# Reshaping a minibinder against an Anaerolineae response regulator

An aspartate sits in a loop of this target, a response regulator from Anaerolineae, its charged side chain beside a largely hydrophobic patch. The binder is a 73-residue miniprotein that meets this site with two helices. Every structure and binding effect described here is a computer prediction, not a measurement.

Target sequence: MVNLTSILVVDDDPLILSVMLQVLARAVTPSTQIITAYNGEEGLRLARQNLPDVIITDLMMPKMDGFELVESLRREEAAHRTRIIGVSSSGARDARTTAFRKMCDSFLNKPFMPNELIDKLKYVVA

Starting binder: MSKTQKEIIKILEKSIKKAEKAKNFWEVKFLKMKADGDADEDDMEMVWLKYQGPASAFSLLKHALKEVKNMKN

The predicted pose of the binder on its target:
């Protein structure tokens, strides 16, 4: 099991988020707090409040997207230690997706298997 | 709005309907399997995998439609 204080998961799709929660809950210790958000604005607010060890965020979200979330957070000294796993579709090769990937500690392409999510989590916390 | 812009919008709207239909099909299947309680874990994982593609396409296409509608001459 992975031992962390907290993980923040940000995705605007409720079904994807629900399954990610179930997968992460099986992989972390019972003391780990898993926090969820449905958009970048909510994600940023919760990240500031909780200073999670890991953020897993989708790129494509309404209001504030994953790029804006990570960019905003990287400007904040308190969040320098936060590890970021970026998530986007595998077919997106545009400049914004490329820039997003460069800001992340690791990256996960949709569609992904549950074990791929766990492997990325183990990688960024090691 | 130009004739070409209107044609692109029509194509995007058709593609969005297709993606939404596929997304909804896999969502309903997943939720039914979860509610039944005895679905095989590998089958649930496969359905979730099949859901992610259409869900991502739906999001991307909606974003593209917004971009095309906001284009100015």
């Amino acid at each position: 099991m992975v031992n962390l204080t907290s993980i923040l998961v940000v995705d605007d799709d409720p079904l994807i988020l629900s399954v990610m929660l179930q997968v992460l809950a099986r992989a972390v210790t019972p003391s780990t707090q898993i926090i969820t958000a449905y958009n970048g604005e909510e994600g940023l607010r919760l990240a500031r409040q909780n200073l999670p060890d890991v953020i897993i965020t989708d790129l494509m979200m309404p209001k504030m997207d994953g790029f804006e979330l990570v960019e905003s957070l990287r400007r904040e000294e308190a969040a320098h230690r936060t590890r970021i796993i970026g998530v986007s579709s595998s077919g997106a090769r545009d400049a914004r997706t490329t820039a997003f990937r460069k800001m992340c500690d690791s990256f996960l392409n949709k569609p992904f298997m549950p074990n791929e999510l766990i492997d990325k989590l183990k990688y960024v916390v090691a | 709005m130009s004739k070409t812009q209107k044609e692109i919008i029509k194509i995007l709207e058709k593609s969005i309907k297709k993606a939404e239909k596929a997304k909804n099909f896999w969502e309903v299947k997943f939720l039914k399997m979860k509610a039944d309680g005895d679905a095989d874990e590998d089958d649930m994982e496969m359905v979730w995998l099949k859901y992610q593609g259409p869900a991502s396409a739906f999001s991307l296409l909606k974003h593209a439609l917004k971009e095309v509608k906001n284009m100015k001459n």

Each variant makes changes to the baseline, the best binder so far, and is compared with it.

## 1. Positions 27, 34 and 51

Q: Is changing glutamate 27 to tyrosine, lysine 34 to tyrosine and tyrosine 51 to histidine a predicted gain, a loss or neutral for binding?

A: A large loss. In the baseline, Glu27 rests on the target's Leu15 and Lys34 grazes its Gln22, while Tyr51 hydrogen-bonds to the target's Asp13 and lies against its Leu15 and Ile16. The variant has no reliable pose, and no single change can be blamed.

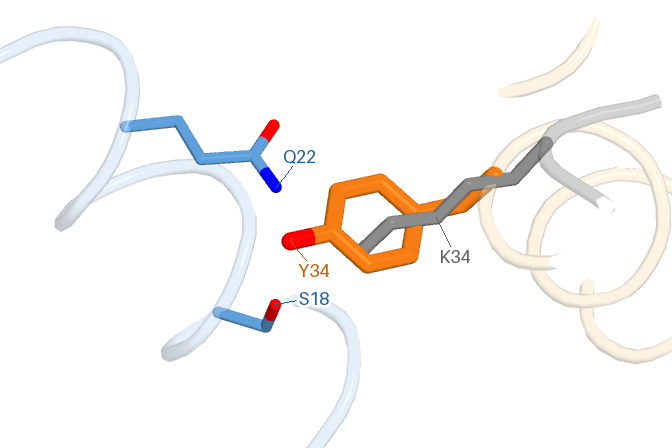
Lysine 34 to tyrosine, overlaid on the earlier pose near Ser18 and Gln22, with the old side chain gray, the new one orange and target residues blue. In every panel, a dashed line is a polar contact in that particular model; the discussion ignores those that don't recur across predictions.

## 2. Position 51

Q: Where does tyrosine 51 to isoleucine land relative to the baseline?

A: Far below it in predicted binding, with no dependable placement. Isoleucine is hydrophobic, but probably cannot replace a long ring whose hydroxyl reaches the target's Asp13.

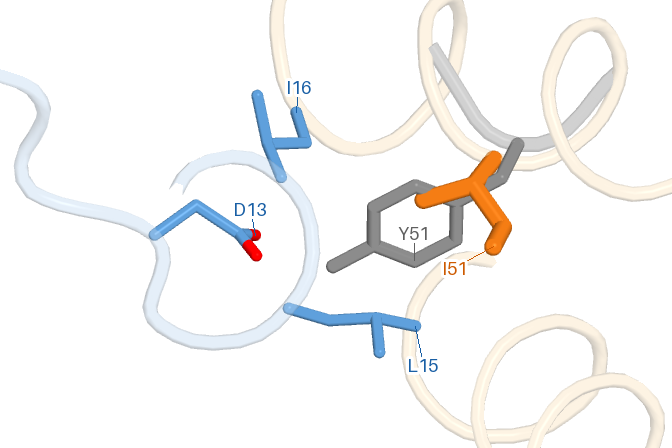
Tyrosine 51 to isoleucine, beside the target's Asp13, Leu15 and Ile16.

## 3. Position 45

Q: Does glutamate 45 to tryptophan make a stronger or a weaker predicted binder?

A: A stronger one, which becomes the baseline. On the second helix, Glu45 lies against the target's Met113 and Pro114, whereas Trp45 spans its Val19 and Pro114. A broad ring plausibly suits this nonpolar surface better than a charge does. The binder's Lys34 also gains a hydrogen bond to the target's Gln22.

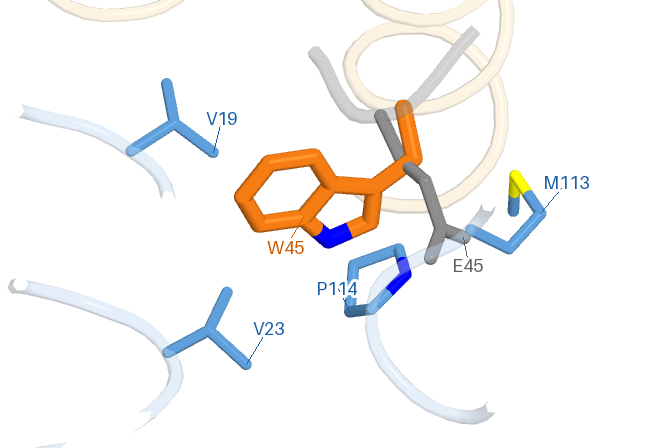
Glutamate 45 to tryptophan, among the target's Val19, Val23, Met113 and Pro114.

## 4. Position 51

Q: Where does tyrosine 51 to glutamine stand against the baseline?

A: Far behind in predicted binding, and its placement is uncertain. Glutamine can donate hydrogen bonds but lacks the ring that covers the target's Leu15 and Ile16. Taken with isoleucine, this suggests that neither polarity nor greasiness alone is enough.

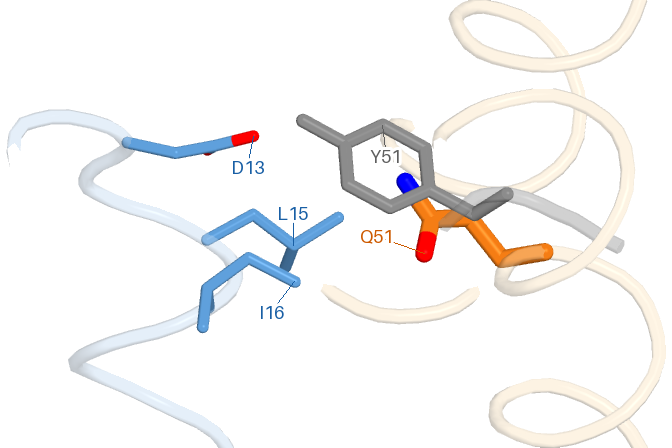
Tyrosine 51 to glutamine, near the target's Asp13, Leu15 and Ile16.

## 5. Position 34

Q: Would you label lysine 34 to arginine a gain, a loss or neutral?

A: A large predicted loss. Lys34, on the first helix, hydrogen-bonds to the target's Gln22, but with arginine no credible pose emerges. The charge is unchanged, so the bulkier tip may fit poorly, though the contacts do not explain so steep a drop.

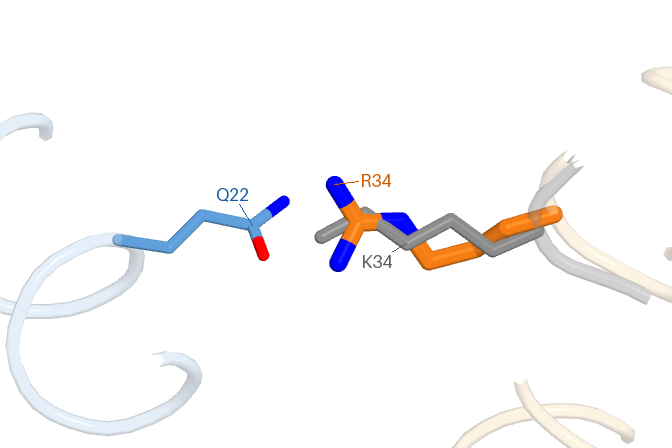
Lysine 34 to arginine, overlaid on the earlier pose beside the target's Gln22.

## 6. Position 48

Q: Does tryptophan 48 to threonine land above or below the baseline?

A: Below it in predicted binding. Trp48 covers the target's Val19, Phe112 and Pro114, while threonine keeps only Val19 and probably leaves this patch underfilled. The binder's Lys34 loses its hydrogen bond. New contacts elsewhere, including a hydrogen bond from the binder's Ser56 to the target's Ser89, do not compensate.

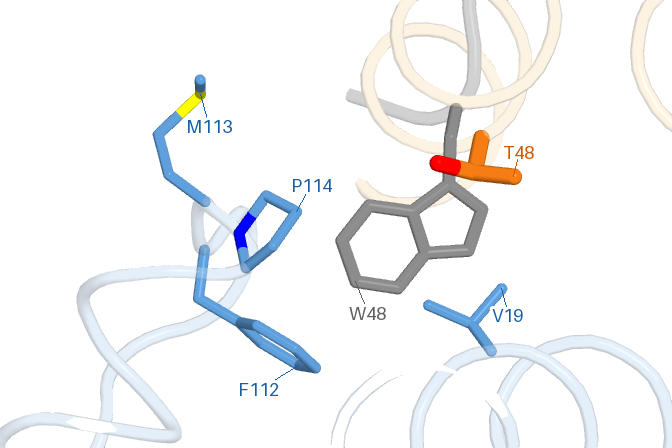
Tryptophan 48 to threonine, facing the target's Val19, Phe112, Met113 and Pro114.

## 7. Positions 51, 52 and 66

Q: With tyrosine 51 to arginine, glutamine 52 to glutamate and lysine 66 to arginine, is predicted binding stronger or weaker?

A: Much weaker, with no trustworthy pose. Besides replacing Tyr51, this disturbs Gln52, which leans on the target's Pro111 and hydrogen-bonds to its Phe112 backbone. Lys66 only brushes the target's Lys63. Losing the tyrosine could suffice, but the effects are not separated.

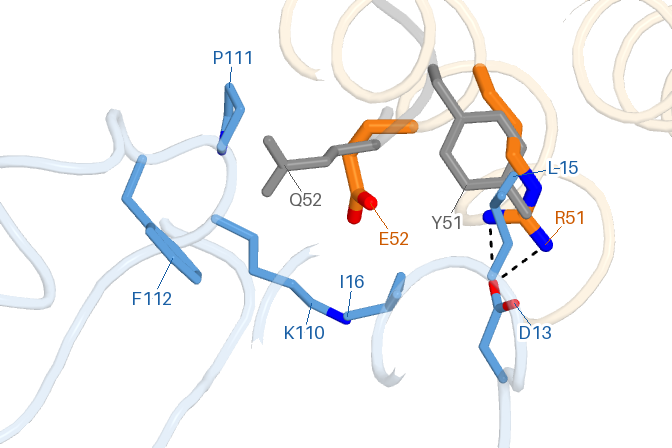
Tyrosine 51 to arginine and glutamine 52 to glutamate, near the target's Asp13, Ile16, Pro111 and Phe112.

## 8. Position 48

Q: Please place tryptophan 48 to leucine: ahead of the baseline, behind it or level?

A: Behind it, the prediction says. Leucine touches the target's Leu15 and Val19 but gives up its Phe112 and Pro114, and the binder's Lys34 again loses its hydrogen bond. Being hydrophobic seems insufficient without the reach of a ring.

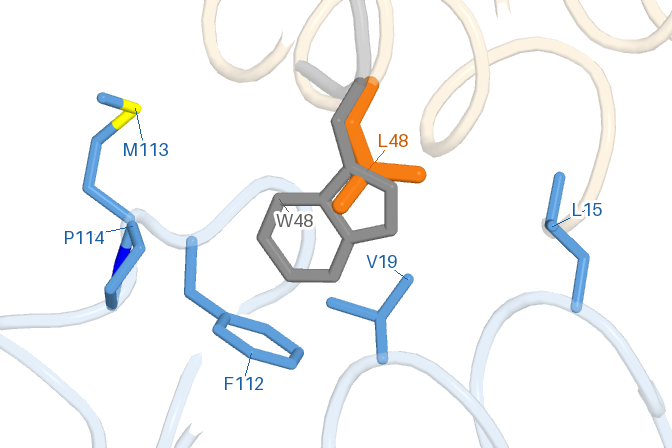
Tryptophan 48 to leucine, with the target's Leu15, Val19, Phe112 and Pro114.

## 9. Position 49

Q: Is leucine 49 to isoleucine a gain, a loss or neutral?

A: About neutral in predicted binding, so Leu49 stays. Both isomers rest against the target's Pro111, Phe112 and Met113, a loop that appears indifferent to where the side chain branches.

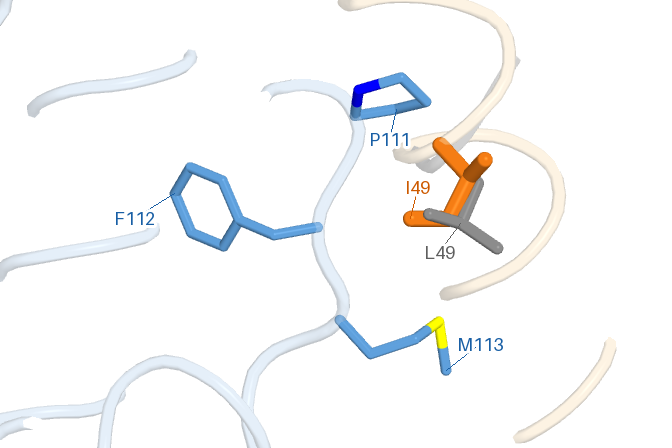
Leucine 49 to isoleucine, against the target's Pro111, Phe112 and Met113.

## 10. Position 48

Q: Where does tryptophan 48 to phenylalanine land relative to the baseline?

A: Above it in predicted binding, and the change is kept. Phenylalanine retains the target's Val19 and Phe112, releases its Pro114 and adds its Leu15 and Ile16. The smaller, wholly nonpolar ring may settle more snugly here. The binder's Leu31 also meets the target's Leu15, and its Gln52 now rests against the target's Phe112.

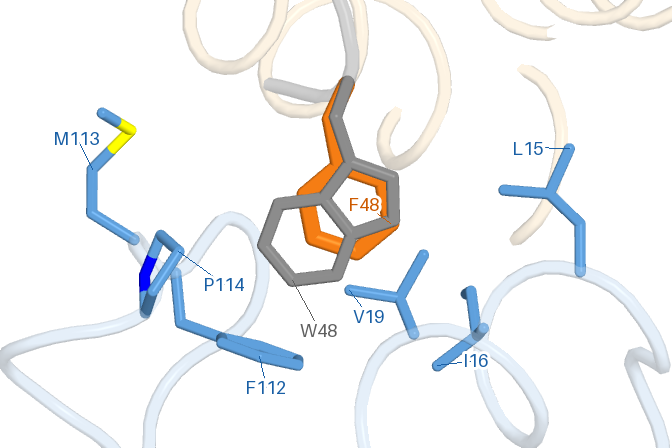
Tryptophan 48 to phenylalanine, among the target's Leu15, Ile16, Val19 and Phe112.

## 11. Positions 48, 49 and 50

Q: Do phenylalanine 48 to tyrosine, leucine 49 to tyrosine and lysine 50 to aspartate give a stronger binder or a weaker one?

A: A far weaker one, as modelled. Tyr48 keeps the target's Ile16 and Val19 but loses its Leu15 and Phe112, while Tyr49 adds Phe112 to the leucine's contacts. Position 50 has no lasting contact either way, and the binder's Trp45 slips off the target's Met113. A hydroxyl at 48 may be unwelcome in this greasy patch, though it is not tested alone.

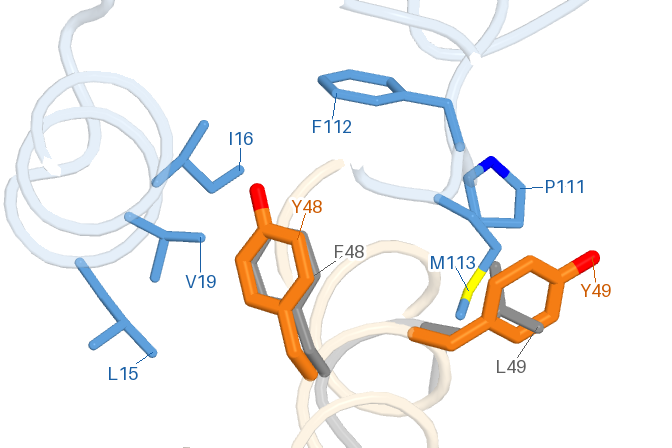
Phenylalanine 48 and leucine 49 each changed to tyrosine, near the target's Ile16, Val19, Pro111, Phe112 and Met113.

## 12. Position 52

Q: Where does glutamine 52 to isoleucine stand against the baseline?

A: Far behind in predicted binding, without a settled pose. Isoleucine's side chain cannot reproduce the glutamine's hydrogen bond to the target's Phe112 backbone, which likely helps hold the second helix in place.

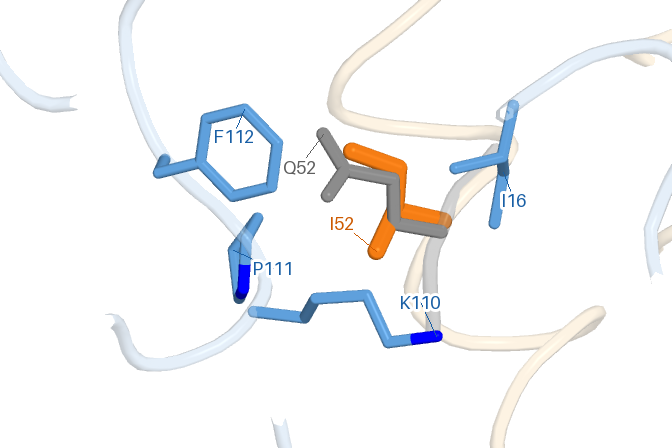
Glutamine 52 to isoleucine, by the target's Ile16, Lys110, Pro111 and Phe112.

## 13. Positions 34, 51 and 55

Q: Gain, loss or neutral: lysine 34 to arginine, tyrosine 51 to glutamine and alanine 55 to valine?

A: A large predicted loss, with no reliable placement. The first two changes replace the hydrogen-bond partners of the target's Gln22 and Asp13, and each fares badly alone. Ala55 just grazes the target's Asp13, and the valine's own effect cannot be read.

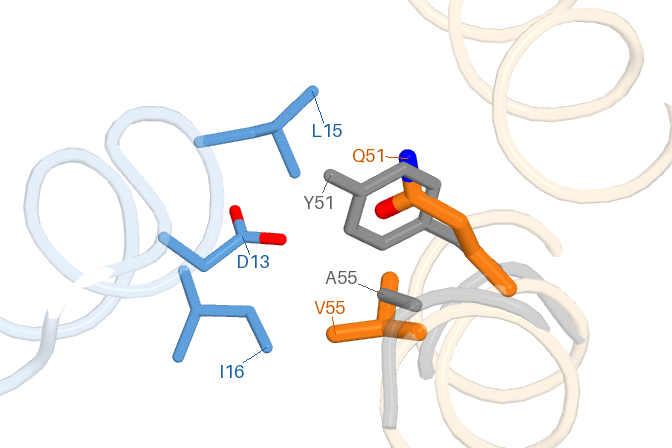
Tyrosine 51 to glutamine and alanine 55 to valine, overlaid on the earlier pose near the target's Asp13, Leu15 and Ile16.

## 14. Position 23

Q: Does lysine 23 to histidine land above or below the baseline?

A: Below it in predicted binding. Either side chain only skims the target's Asp13, but the binder's Lys34 loses its hydrogen bond. Removing a positive charge near the aspartate may matter, though the local contacts offer no clear explanation.

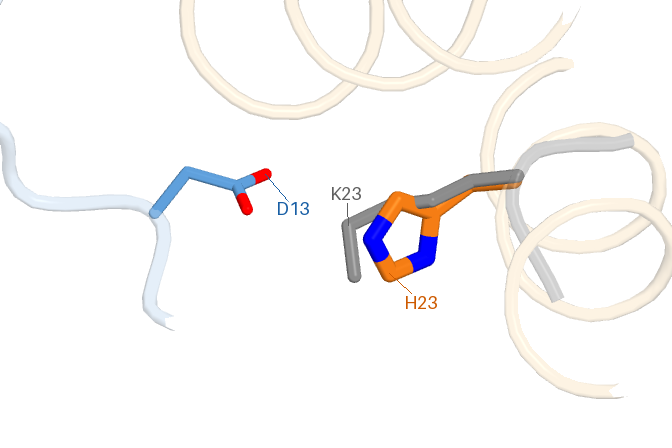
Lysine 23 to histidine, near the target's Asp13.

## 15. Positions 49, 52 and 59

Q: Stronger or weaker: leucine 49 to isoleucine, glutamine 52 to asparagine and serine 59 to glycine?

A: Predicted to be much weaker, with no convincing pose. Isoleucine 49 is tolerated in an earlier variant, so suspicion falls on the others. Asparagine may be too short to reach the target's Phe112 backbone. Glycine may loosen the helix where Ser59 brushes the target's Asp12 and Met60.

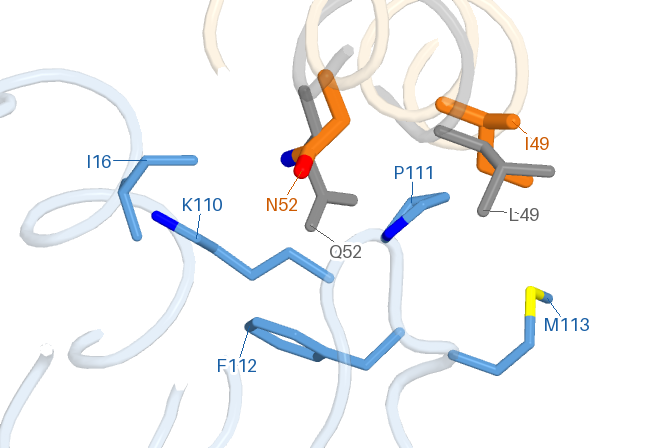
Glutamine 52 to asparagine and leucine 49 to isoleucine, beside the target's Pro111, Phe112 and Met113.

## 16. Positions 22, 37 and 49

Q: Where do alanine 22 to glutamate, glycine 37 to proline and leucine 49 to tyrosine place the design?

A: Ahead of the baseline in predicted binding, so all three are kept. Tyr49 covers the target's Pro111 and Met113, as leucine does. Positions 22 and 37 make no lasting contact before or after, and the binder's Leu31 and Phe48 leave the target's Leu15. The contacts do not explain the gain. Proline might stiffen the binder's loop, but no change can be credited alone.

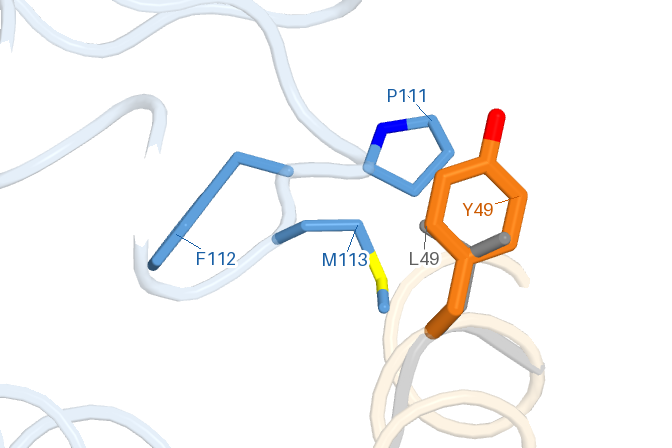
Leucine 49 to tyrosine, against the target's Pro111, Phe112 and Met113.

## 17. Positions 23, 48 and 49

Q: How would you label lysine 23 to arginine, phenylalanine 48 to tyrosine and tyrosine 49 to tryptophan: gain, loss or neutral?

A: A large predicted loss. The pose shifts, and Tyr48 leaves the target's Val19 and Phe112 to hydrogen-bond with its Asp13. Trp49 trades the target's Met113 for its Lys110 and Phe112, bonding to the latter's backbone, while Arg23 has no steady contact. Despite fresh contacts nearby, the binder's Tyr51 and Lys34 both lose their hydrogen bonds. Tyr48 may be competing for the aspartate, although the changes are not separated.

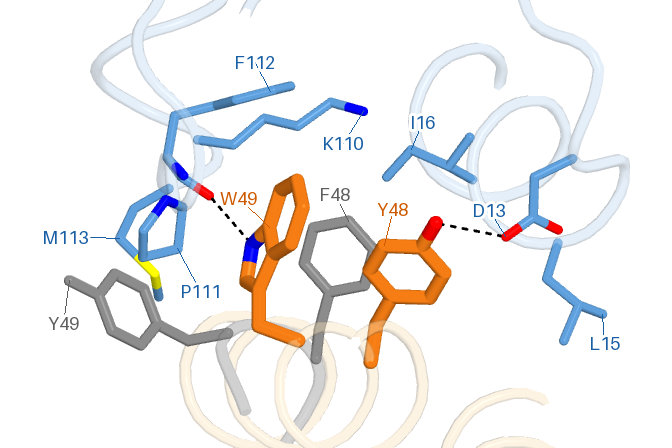
Tyrosine 49 to tryptophan and phenylalanine 48 to tyrosine, with the target's Asp13, Leu15, Ile16, Lys110, Pro111 and Phe112.

## What the predictions favor

The best design is variant 16, which carries Glu22, Pro37, Trp45, Phe48 and Tyr49. It is predicted to bind far better than the starting binder, with a confidently modelled interface.

Final binder: MSKTQKEIIKILEKSIKKAEKEKNFWEVKFLKMKADPDADEDDMWMVFYKYQGPASAFSLLKHALKEVKNMKN

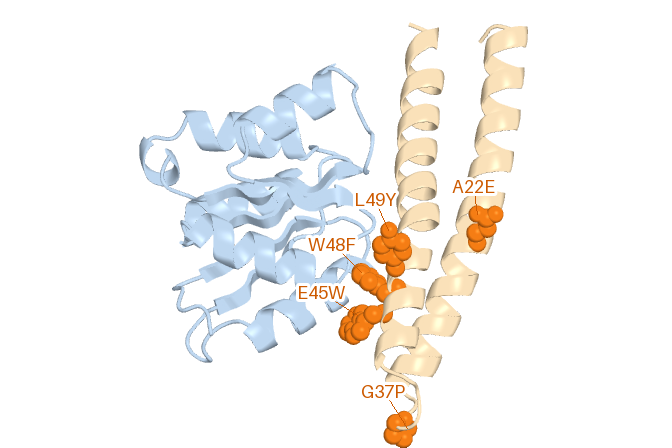
The final complex, with the target pale blue, the binder pale orange and side chains that differ from the start as orange spheres.

The predictions favor a hydrophobic center held by well-placed hydrogen bonds. The binder's position 45 does well with tryptophan over the target's Val19 and Pro114, and 48 with phenylalanine against its Ile16, Val19 and Phe112. Position 49 is more forgiving, accepting leucine, isoleucine or tyrosine over the target's Pro111 and Met113.

Around that center, they favor keeping the binder's Tyr51 for the target's Asp13, its Gln52 for the target's Phe112 backbone and its Lys34 for the target's Gln22. Avoid replacing these, even conservatively, and avoid threonine or leucine at 48 and histidine at 23. Treat tyrosine at 48 with caution too, since both variants carrying it, each alongside other changes, are predicted to bind far worse.